# Side-Chain Swaps on a Three-Helix Minibinder for a DUF434 Domain-Containing Protein

## The target surface and the starting design

The surface covered by the binder is a mixed one: a nonpolar strip on the target's helices, with acidic residues along one side and basic residues at one end. It belongs to a DUF434 domain-containing protein from Methanobacteriales.

Target sequence: MSGHYLLDQTQRNYLARKVSSDHTARRRRSRLLVFEDLKGETILVDGYNVLITLESLLYHSDTVLESDDGVLRDTQAVFGKYRPHEDTLSVLDTLMDFLIQAEIKELHFFYDRPVSRSGELAQLTRAVLRKHHLPGEANTTPYVDRELANSGDEVVATSDGPLMDRVKRVVDLPGLIRNRSKISD

Leu89, Leu124, Ala127 and Val128 of the target form the nonpolar strip. Glu86, Asp87, Asp93 and Glu120 supply negative charge, Arg130 and Lys131 positive charge, and Pro84 and His85 form a loop at the edge. Such a surface could reward both greasy contacts and well-placed charges.

The binder is a 66-residue minibinder with three helices. Its starting version could not be placed on the target with any confidence, so its first contacts are unknown.

Starting binder sequence: SFEERLQRIEAQVEEIIKTQTPKEAAKTFFEMLMAVLAEDLPNEEPSDELQDQVLEAIAKAKALAQ

The two are predicted to dock like this:
């Protein structure tokens, strides 16, 4: 007798999704660049995605988890509700100090234009880039995912799973920052 | 003038440190920075110096808050 008598349809569907999910997670994890891979690279940042996750890591670390694909994700679901505030400066400084240590070439931020005060966040980001003498830009666009998916050889910083699957090279910047902090301890 | 703006910002920073907690001061300094950014788009060189002064004040206030 085949194994169909041992599993019902619900059990078969669960197993199929679990196997597919495990394969996807392993593929994504294997594609994540490490700190040493960033030297000389241009990095395109999924702006709110990276900032929100990094802020949570720095100030609300119990709201961050490492997903099965190896990427840190914020659990607070604050996208669209995020507004620039006094801790945003510290988050940007931390990120740019880290990337300067990695000896990157350029840093470009893409912020979702429909989010309130996104223009001010882009202005703030440009001011911090200038403070650190880091080549790059910060812009708002209604098409962040599309612009990042059209990257060539540039490194894309995002934790959005579907976007990770559409780009050539990907990095989890909050995850790298957390990992180097553990080593420094 | 640029010098007058800088002196006013410096005086505001000193008063804020004297009268507000470091946490409150960091918020006030951030709103000052956003006001400077709004005045000077596209950025002119004088506004960069004002931005740097406010950024430094925020860093000092956060250090005091531990």
């Amino acid at each position: 007798m085949s194994g169909h008598y041992l599993l019902d349809q619900t059990q078969r569907n669960y197993l199929a999704r679990k196997v597919s999910s495990d394969h996807t997670a392993r593929r994504r994890r294997s594609r994540l660049l490490v700190f040493e891979d960033l030297k000389g690279e241009t990095i395109l940042v999924d702006g709110y995605n990276v900032l929100i996750t990094l802020e949570s890591l720095l100030y609300h670390s119990d709201t961050v988890l490492e997903s099965d694909d190896g990427v840190l994700r914020d659990t607070q679901a604050v996208f669209g509700k995020y507004r620039p505030h006094e801790d945003t400066l510290s988050v940007l400084d931390t990120l740019m100090d880290f990337l300067i240590q990695a000896e990157i070439k350029e840093l470009h931020f893409f912020y979702d234009r429909p989010v309130s005060r996104s223009g001010e966040l882009a202005q703030l980001t440009r001011a911090v880039l200038r403070k650190h003498h880091l080549p790059g830009e910060a812009n708002t666009t209604p098409y962040v995912d599309r612009e990042l998916a059209n990257s060539g050889d540039e490194v894309v910083a995002t934790s959005d799973g579907p976007l990770m699957d559409r780009v050539k090279r990907v990095v989890d910047l909050p995850g790298l920052i957390r990992n180097r902090s553990k080593i420094s301890d | 003038s640029f010098e007058e703006r800088l002196q006013r910002i410096e005086a505001q920073v000193e008063e804020i440190i004297k009268t507000q907690t470091p946490k409150e001061a960091a918020k006030t300094f951030f709103e000052m920075l956003m006001a400077v950014l709004a005045e000077d788009l596209p950025n002119e060189e004088p506004s960069d110096e004002l931005q740097d002064q406010v950024l430094e004040a925020i860093a000092k206030a956060k250090a005091l808050a531990q």

Every structure and every binding outcome below was computed, not measured. Each variant was compared with the template, meaning the best design up to that point.

## Leucine 33 to isoleucine

Leu33 lay on helix 2 of the binder. With no reliable placement of the template, its partners could not be stated. The isoleucine variant underperformed the template in silico, and the template was kept. The variant could not be placed reliably either, so the contacts offer no explanation; the swap only moved a branch within a nonpolar side chain.

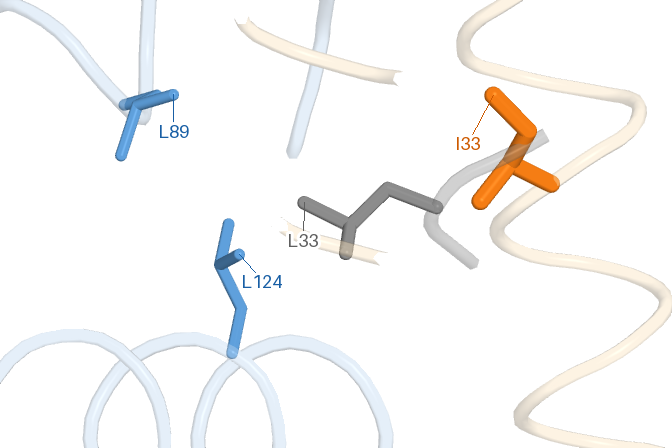
Leucine 33 to isoleucine, with the old side chain in gray, the new one in orange, and target residues Leu89 and Leu124 in blue. Each close-up shows one of several predicted models, with close polar atoms joined by dashes; the text follows the consensus of the predictions, so the two can differ.

## Glutamate 31 to glutamine

Also on helix 2, Glu31 had no dependable contacts to report. Its swap to glutamine removed a negative charge while keeping a similar size. By the model, this variant was less likely to bind, and the template stayed. No trustworthy pose emerged, so the reason remains open.

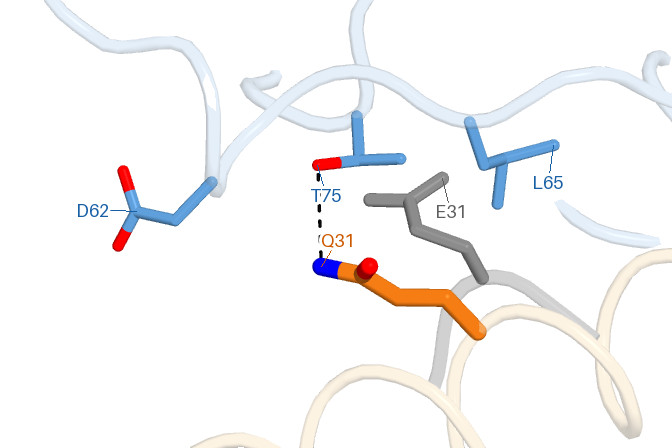
Glutamate 31 to glutamine, with the old binder laid onto the new pose, near target residues Asp62, Leu65 and Thr75.

## Glutamate 10 to lysine with glutamine 51 to methionine

One swap reversed a charge on helix 1; the other put a nonpolar side chain on helix 3. The old contacts of both residues were unknown. The pair came out ahead in the prediction and became the new template. Met51 now rested against the target's Ala127, while Lys10 held nothing steadily. Methionine probably suits a nonpolar neighbor better than glutamine does, though the two swaps were not separated.

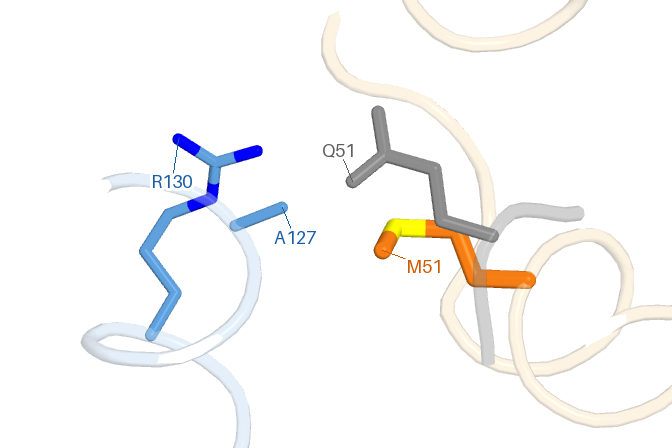
Glutamine 51 to methionine, near target residues Ala127 and Arg130.

## Alanine 38 to glutamine with glutamate 44 to leucine and proline 46 to alanine

Ala38, on helix 2, only grazed the target's Gln123. Glu44 and Pro46, on helix 3, had no lasting contact. With all three swapped, the modelled interaction got stronger, and this variant became the template. Gln38 formed a hydrogen bond to Glu120, Leu44 lay against Arg130, and Ala46 still touched nothing steadily. The new contacts may have helped, but the gain cannot be divided among the swaps.

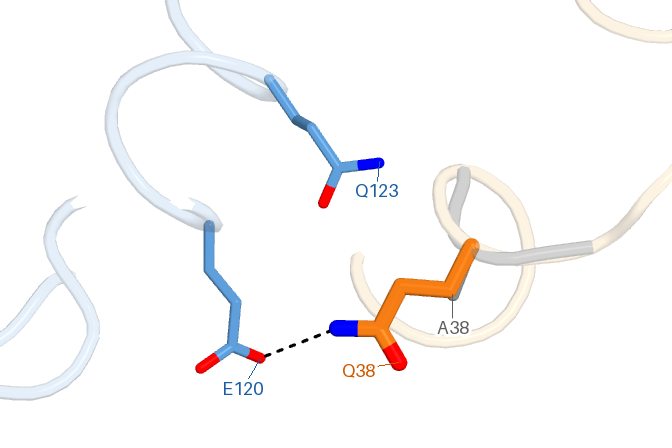
Alanine 38 to glutamine, near target residues Glu120 and Gln123.

## Leucine 33 to serine with glutamine 38 to methionine

In this template Leu33 lightly touched Leu89 and Leu124, and Gln38 hydrogen-bonded to Glu120. The double variant fell behind in the prediction, so the template was unchanged. Ser33 lost its light contacts, whereas Met38 lay against Glu120 and Gln123. Elsewhere, Phe30 lost contact with Leu124. Small, polar serine is a plausible weak point beside two leucines, but this variant alone could not show which swap mattered.

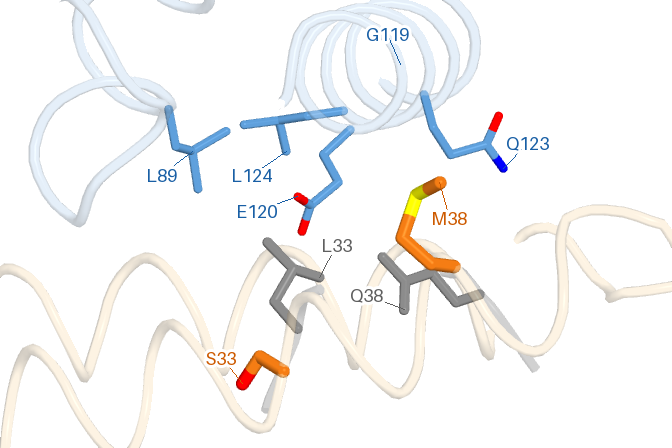
Leucine 33 to serine and glutamine 38 to methionine, near target residues Leu89, Gly119, Glu120, Gln123 and Leu124.

## Lysine 27 to tyrosine with phenylalanine 30 to methionine and leucine 37 to valine

All three residues sat on helix 2. Lys27 brushed Glu86; Phe30 covered Pro84, His85, Glu86 and Leu124; Leu37 rested on Leu124 and Ala127. The predicted binding became much weaker, and the template was retained. The variant had no dependable pose, so its new contacts are unknown. Loss of nonpolar bulk at 30 and 37 may have contributed, but no single swap can be blamed.

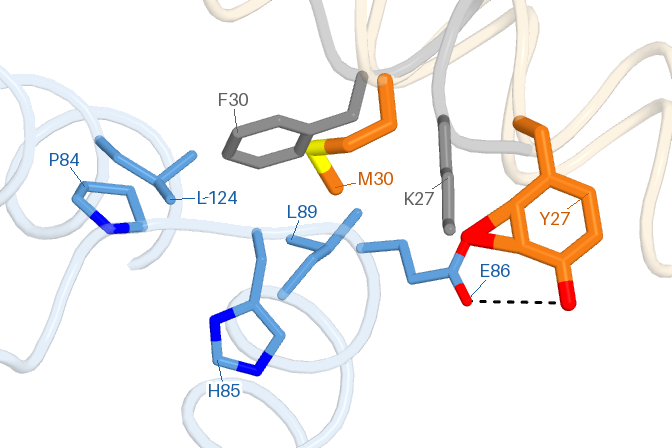
Lysine 27 to tyrosine and phenylalanine 30 to methionine, near target residues Pro84, His85, Glu86, Leu89 and Leu124.

## Serine 47 to valine

Ser47, near the start of helix 3, made only slight contact with Arg130. Swapped alone to valine, it gave a variant that outperformed the template in silico by a wide margin, and this became the new template. Val47 itself touched Ala127 and Arg130 only lightly. Around it, Ala26 gained contact with Glu86, Asp48 with Lys131, and Met51 with Leu89, while Lys62 lost a salt bridge with Asp87 and a hydrogen bond to Ser90, and Glu31 lost a salt bridge with Arg117. Valine's nonpolar character may suit Ala127, but its own contacts do not account for so large a gain.

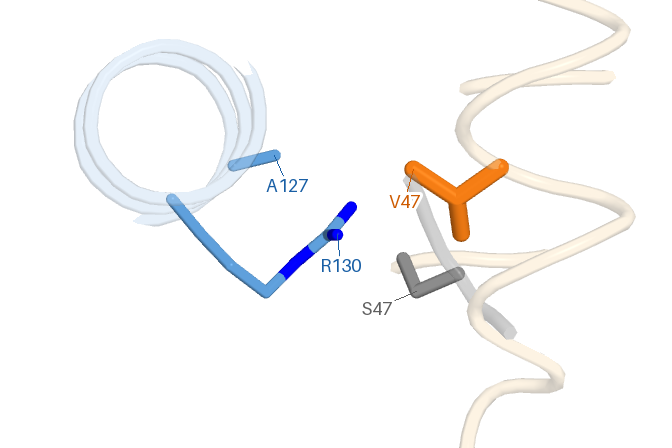
Serine 47 to valine, with the old binder laid onto the new pose, near target residues Ala127 and Arg130.

## Leucine 55 to tyrosine

On helix 3, Leu55 lay against Leu89, Ser90 and Asp93. The tyrosine variant was less likely to bind, by the model, and the template stood. Tyr55 kept only Asp93, and Asp48 lost its contact with Lys131. The larger, more polar side chain probably fitted less well beside Leu89.

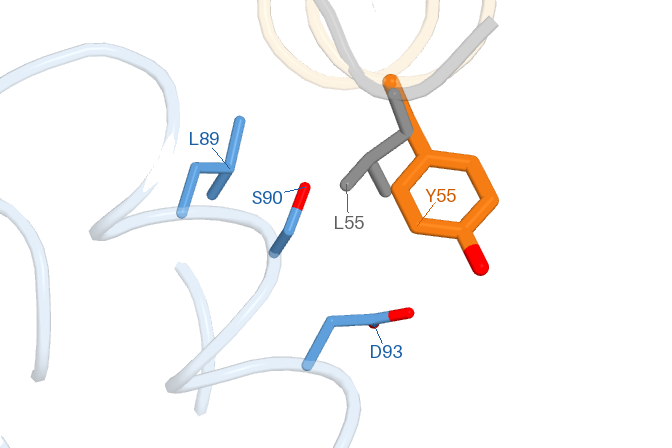
Leucine 55 to tyrosine, near target residues Leu89, Ser90 and Asp93.

## Lysine 27 to leucine with aspartate 52 to histidine and valine 54 to isoleucine

In the current template Lys27 formed a salt bridge with Glu86, Asp52 formed another with Lys131, and Val54 rested on Glu86 and Leu89. The triple variant came out far behind in the prediction and was not carried forward. Leu27 still lay against Glu86, but His52 and Ile54 held nothing steadily. Losing two pairings of opposite charge is a likely cost, although the share of each swap is unknown.

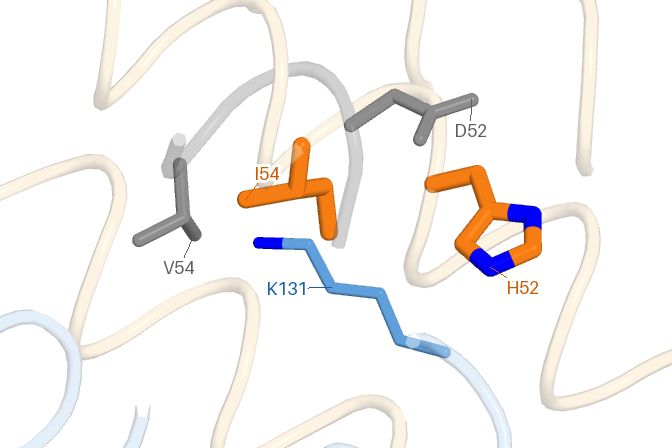
Aspartate 52 to histidine and valine 54 to isoleucine, with the old binder laid onto the new pose, near target residue Lys131.

## Phenylalanine 30 to proline

Phe30 still covered Pro84, His85, Glu86 and Leu124 from the middle of helix 2. With proline there, the modelled interaction got much weaker, and the template remained. No reliable pose was left. Proline is well known to disrupt helices and also lacks the aromatic ring, so either loss could be responsible.

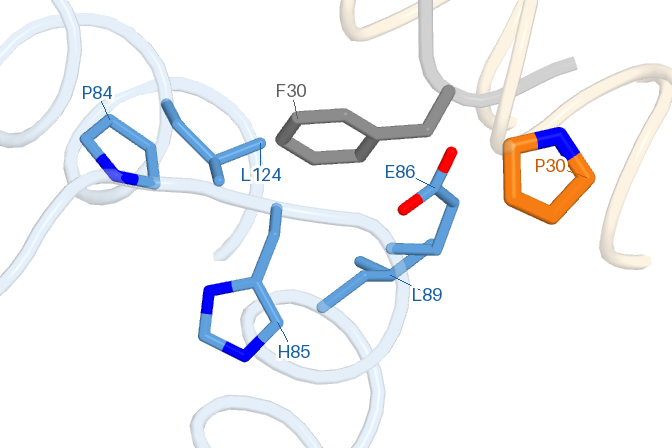
Phenylalanine 30 to proline, near target residues Pro84, His85, Glu86, Leu89 and Leu124.

## Alanine 26 to histidine

Ala26, on helix 2, sat against Glu86. The histidine variant underperformed by a wide margin in silico, leaving the template in place. His26 still met Glu86, but Met51 lost Leu89 and Val128, and Asp48 lost Lys131. The bulkier side chain may have pushed the binder out of its best position, since the losses lay elsewhere.

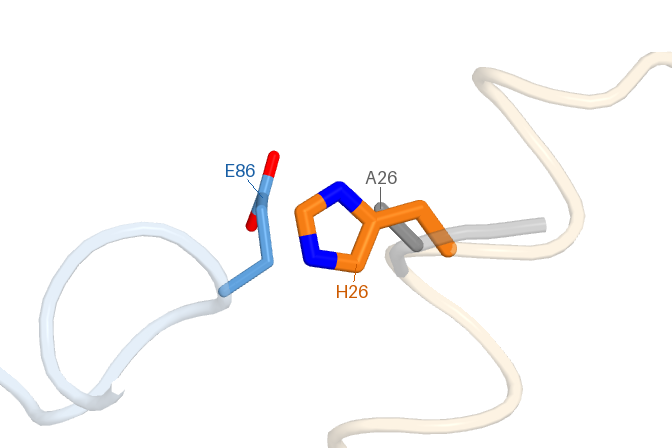
Alanine 26 to histidine, near target residue Glu86.

## Leucine 41 to aspartate with alanine 57 to leucine and isoleucine 58 to leucine

Leu41, in a loop, and Ala57, on helix 3, had no steady contact with the target. Ile58, also on helix 3, rested on Glu86. Together the swaps made binding far less likely, by the model, and the template was kept. The pose was no longer dependable, so neither the cause nor the swap responsible can be identified.

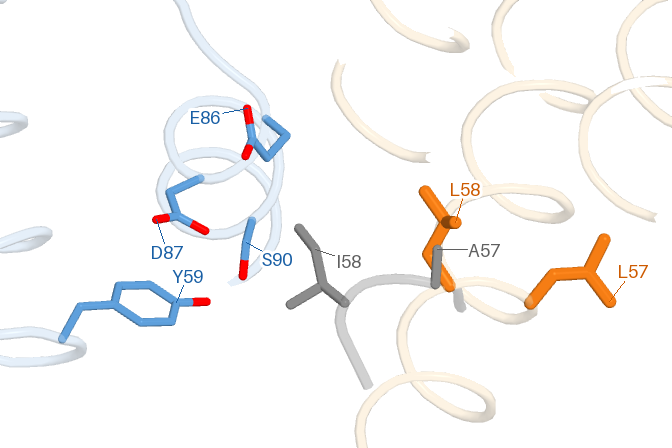
Alanine 57 to leucine and isoleucine 58 to leucine, with the variant laid onto the earlier design's pose, near target residues Tyr59, Glu86, Asp87 and Ser90.

## Glutamine 38 to methionine

Here the swap was tried alone. Gln38 hydrogen-bonded to Glu120. The variant came out roughly level with the template in the prediction, and the template was not replaced. Met38 rested on Glu120 and Gln123 instead, while the backbone of Leu37 lost its hydrogen bond to Gln123. Added nonpolar contact may have offset the lost polar ones.

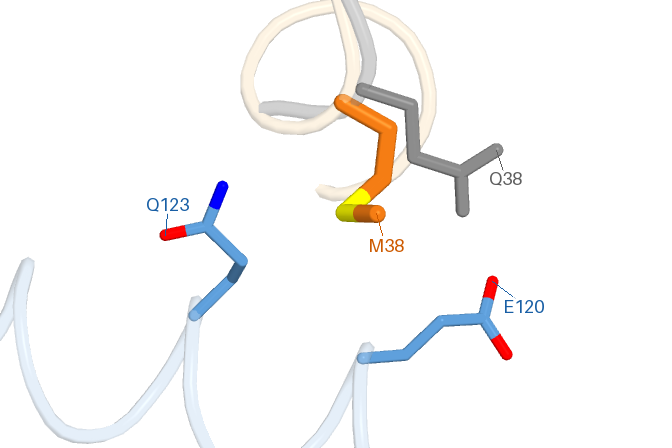
Glutamine 38 to methionine, near target residues Glu120 and Gln123.

## Phenylalanine 30 to methionine with leucine 55 to isoleucine

Phe30 and Leu55 kept the contacts already described, on the Pro84 to Glu86 edge with Leu124, and on Leu89, Ser90 and Asp93. The modelled interaction got weaker with both swapped, and the template stayed. Met30 lost Pro84, and Ile55 lost Ser90; Lys62 gained contact with Tyr59. Slightly poorer coverage by both side chains is a reasonable explanation, with the shares unresolved.

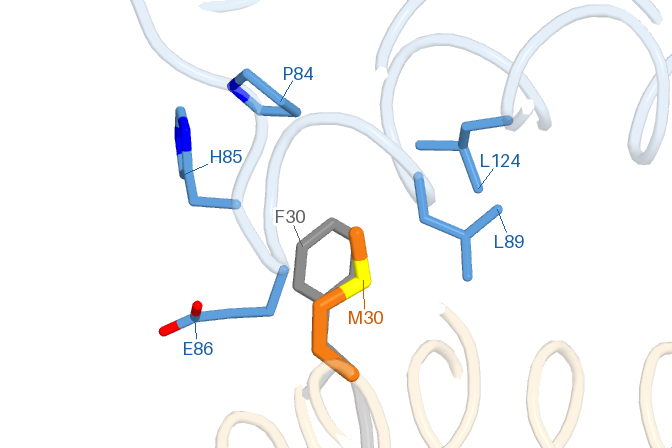
Phenylalanine 30 to methionine, near target residues Pro84, His85, Glu86, Leu89 and Leu124.

## Glutamine 38 to methionine with methionine 51 to lysine and leucine 55 to glutamate

Gln38 held its hydrogen bond to Glu120, Met51 covered Leu89, Ala127, Val128 and Lys131, and Leu55 touched Leu89, Ser90 and Asp93. This variant fell far behind the template in silico and was dropped. Lys51 gained a salt bridge with Asp93 but lost Ala127 and Val128. Glu55 sat close to Asp93, where like charges should repel. Because methionine 38 had been neutral alone, the other two swaps are the likelier causes.

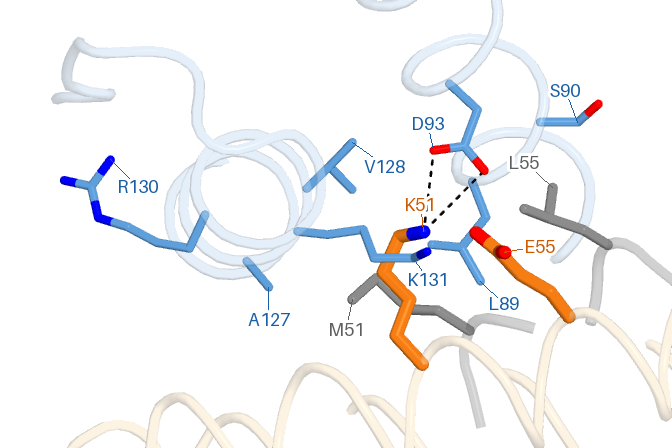
Methionine 51 to lysine and leucine 55 to glutamate, near target residues Leu89, Ser90, Asp93, Ala127, Val128, Arg130 and Lys131.

## Methionine 51 to aspartate with aspartate 52 to tryptophan

Met51 covered the nonpolar strip, and Asp52 formed its salt bridge with Lys131. Swapping both made the predicted binding much weaker, and the template held. Asp51 formed a salt bridge with Arg130, and Trp52 lay against Lys131. The new charge pairing apparently did not repay the lost nonpolar cover and the lost salt bridge, though the pair was not separated.

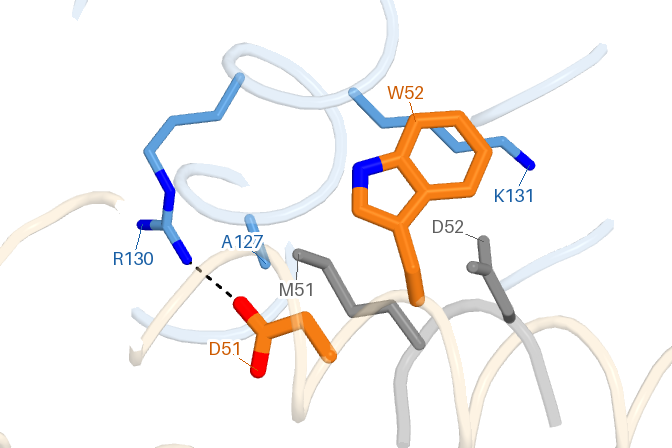
Methionine 51 to aspartate and aspartate 52 to tryptophan, with the old binder laid onto the new pose, near target residues Ala127, Arg130 and Lys131.

## Phenylalanine 30 to methionine with valine 54 to isoleucine

Phe30 covered its usual four target residues, and Val54 rested on Glu86 and Leu89. The double variant was far less likely to bind, by the model, and did not displace the template. Met30 again missed Pro84, Ile54 held nothing steadily, and Asp48 lost Lys131. The extra bulk of isoleucine may have fitted poorly, but its effect was never isolated.

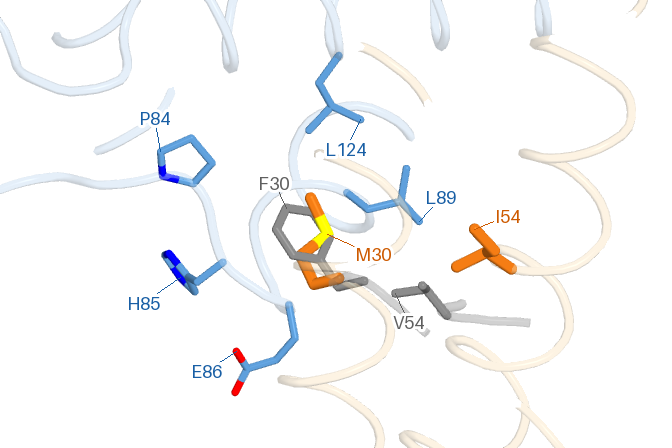
Phenylalanine 30 to methionine and valine 54 to isoleucine, near target residues Pro84, His85, Glu86, Leu89 and Leu124.

## Phenylalanine 30 to leucine

Phe30 was finally swapped alone for a smaller nonpolar residue. The leucine variant came out behind in the prediction, and the template was retained. Leu30 touched only His85, losing Pro84, Glu86 and Leu124, while Lys62 gained Tyr59. Leucine lacks the size and flat ring that probably let phenylalanine cover all four.

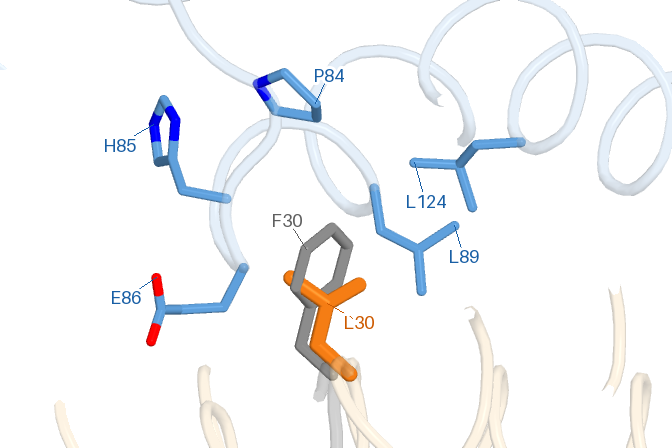
Phenylalanine 30 to leucine, near target residues Pro84, His85, Glu86, Leu89 and Leu124.

## The best design

The best design was the template set by serine 47 to valine. It also carried lysine 10, glutamine 38, leucine 44, alanine 46 and methionine 51, and its predicted binding was far stronger than that of the starting design.

Final binder sequence: SFEERLQRIKAQVEEIIKTQTPKEAAKTFFEMLMAVLQEDLPNLEAVDELMDQVLEAIAKAKALAQ

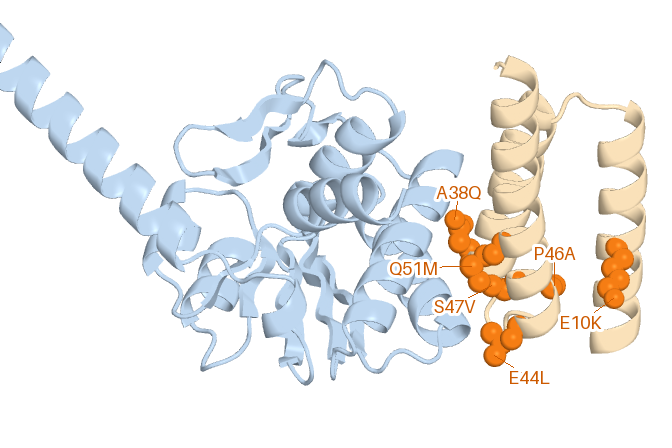
The whole final complex, with the target in pale blue, the binder in pale orange, and the side chains that differ from the start as orange spheres.

## What this target wants from a binder

The predictions favored a nonpolar core flanked by matched charges. At position 30, phenylalanine covered Pro84, His85, Glu86 and Leu124 best: leucine and proline each lost ground alone, and methionine appeared only in weaker combinations. Position 55 favored leucine against Leu89, Ser90 and Asp93, with tyrosine worse alone and glutamate a poor prospect beside Asp93. Position 51 seemed to want methionine along Leu89, Ala127 and Val128, since charged replacements appeared only in much weaker variants. Valine looked preferable to isoleucine at 54, though that was never tested alone.

Lys27 facing Glu86, and Asp48 and Asp52 facing Arg130 and Lys131, placed opposite charges together. Variants that lost the pairing at 27 or 52 did poorly, always with other swaps present. Position 38 tolerated glutamine or methionine. Position 47 clearly favored valine over serine, for reasons its contacts only partly show, and position 26 favored small alanine over histidine. The predictions therefore advise against bulk at 26, proline within helix 2, negative charge near Asp93, and trading the nonpolar cover at 51 for a new salt bridge.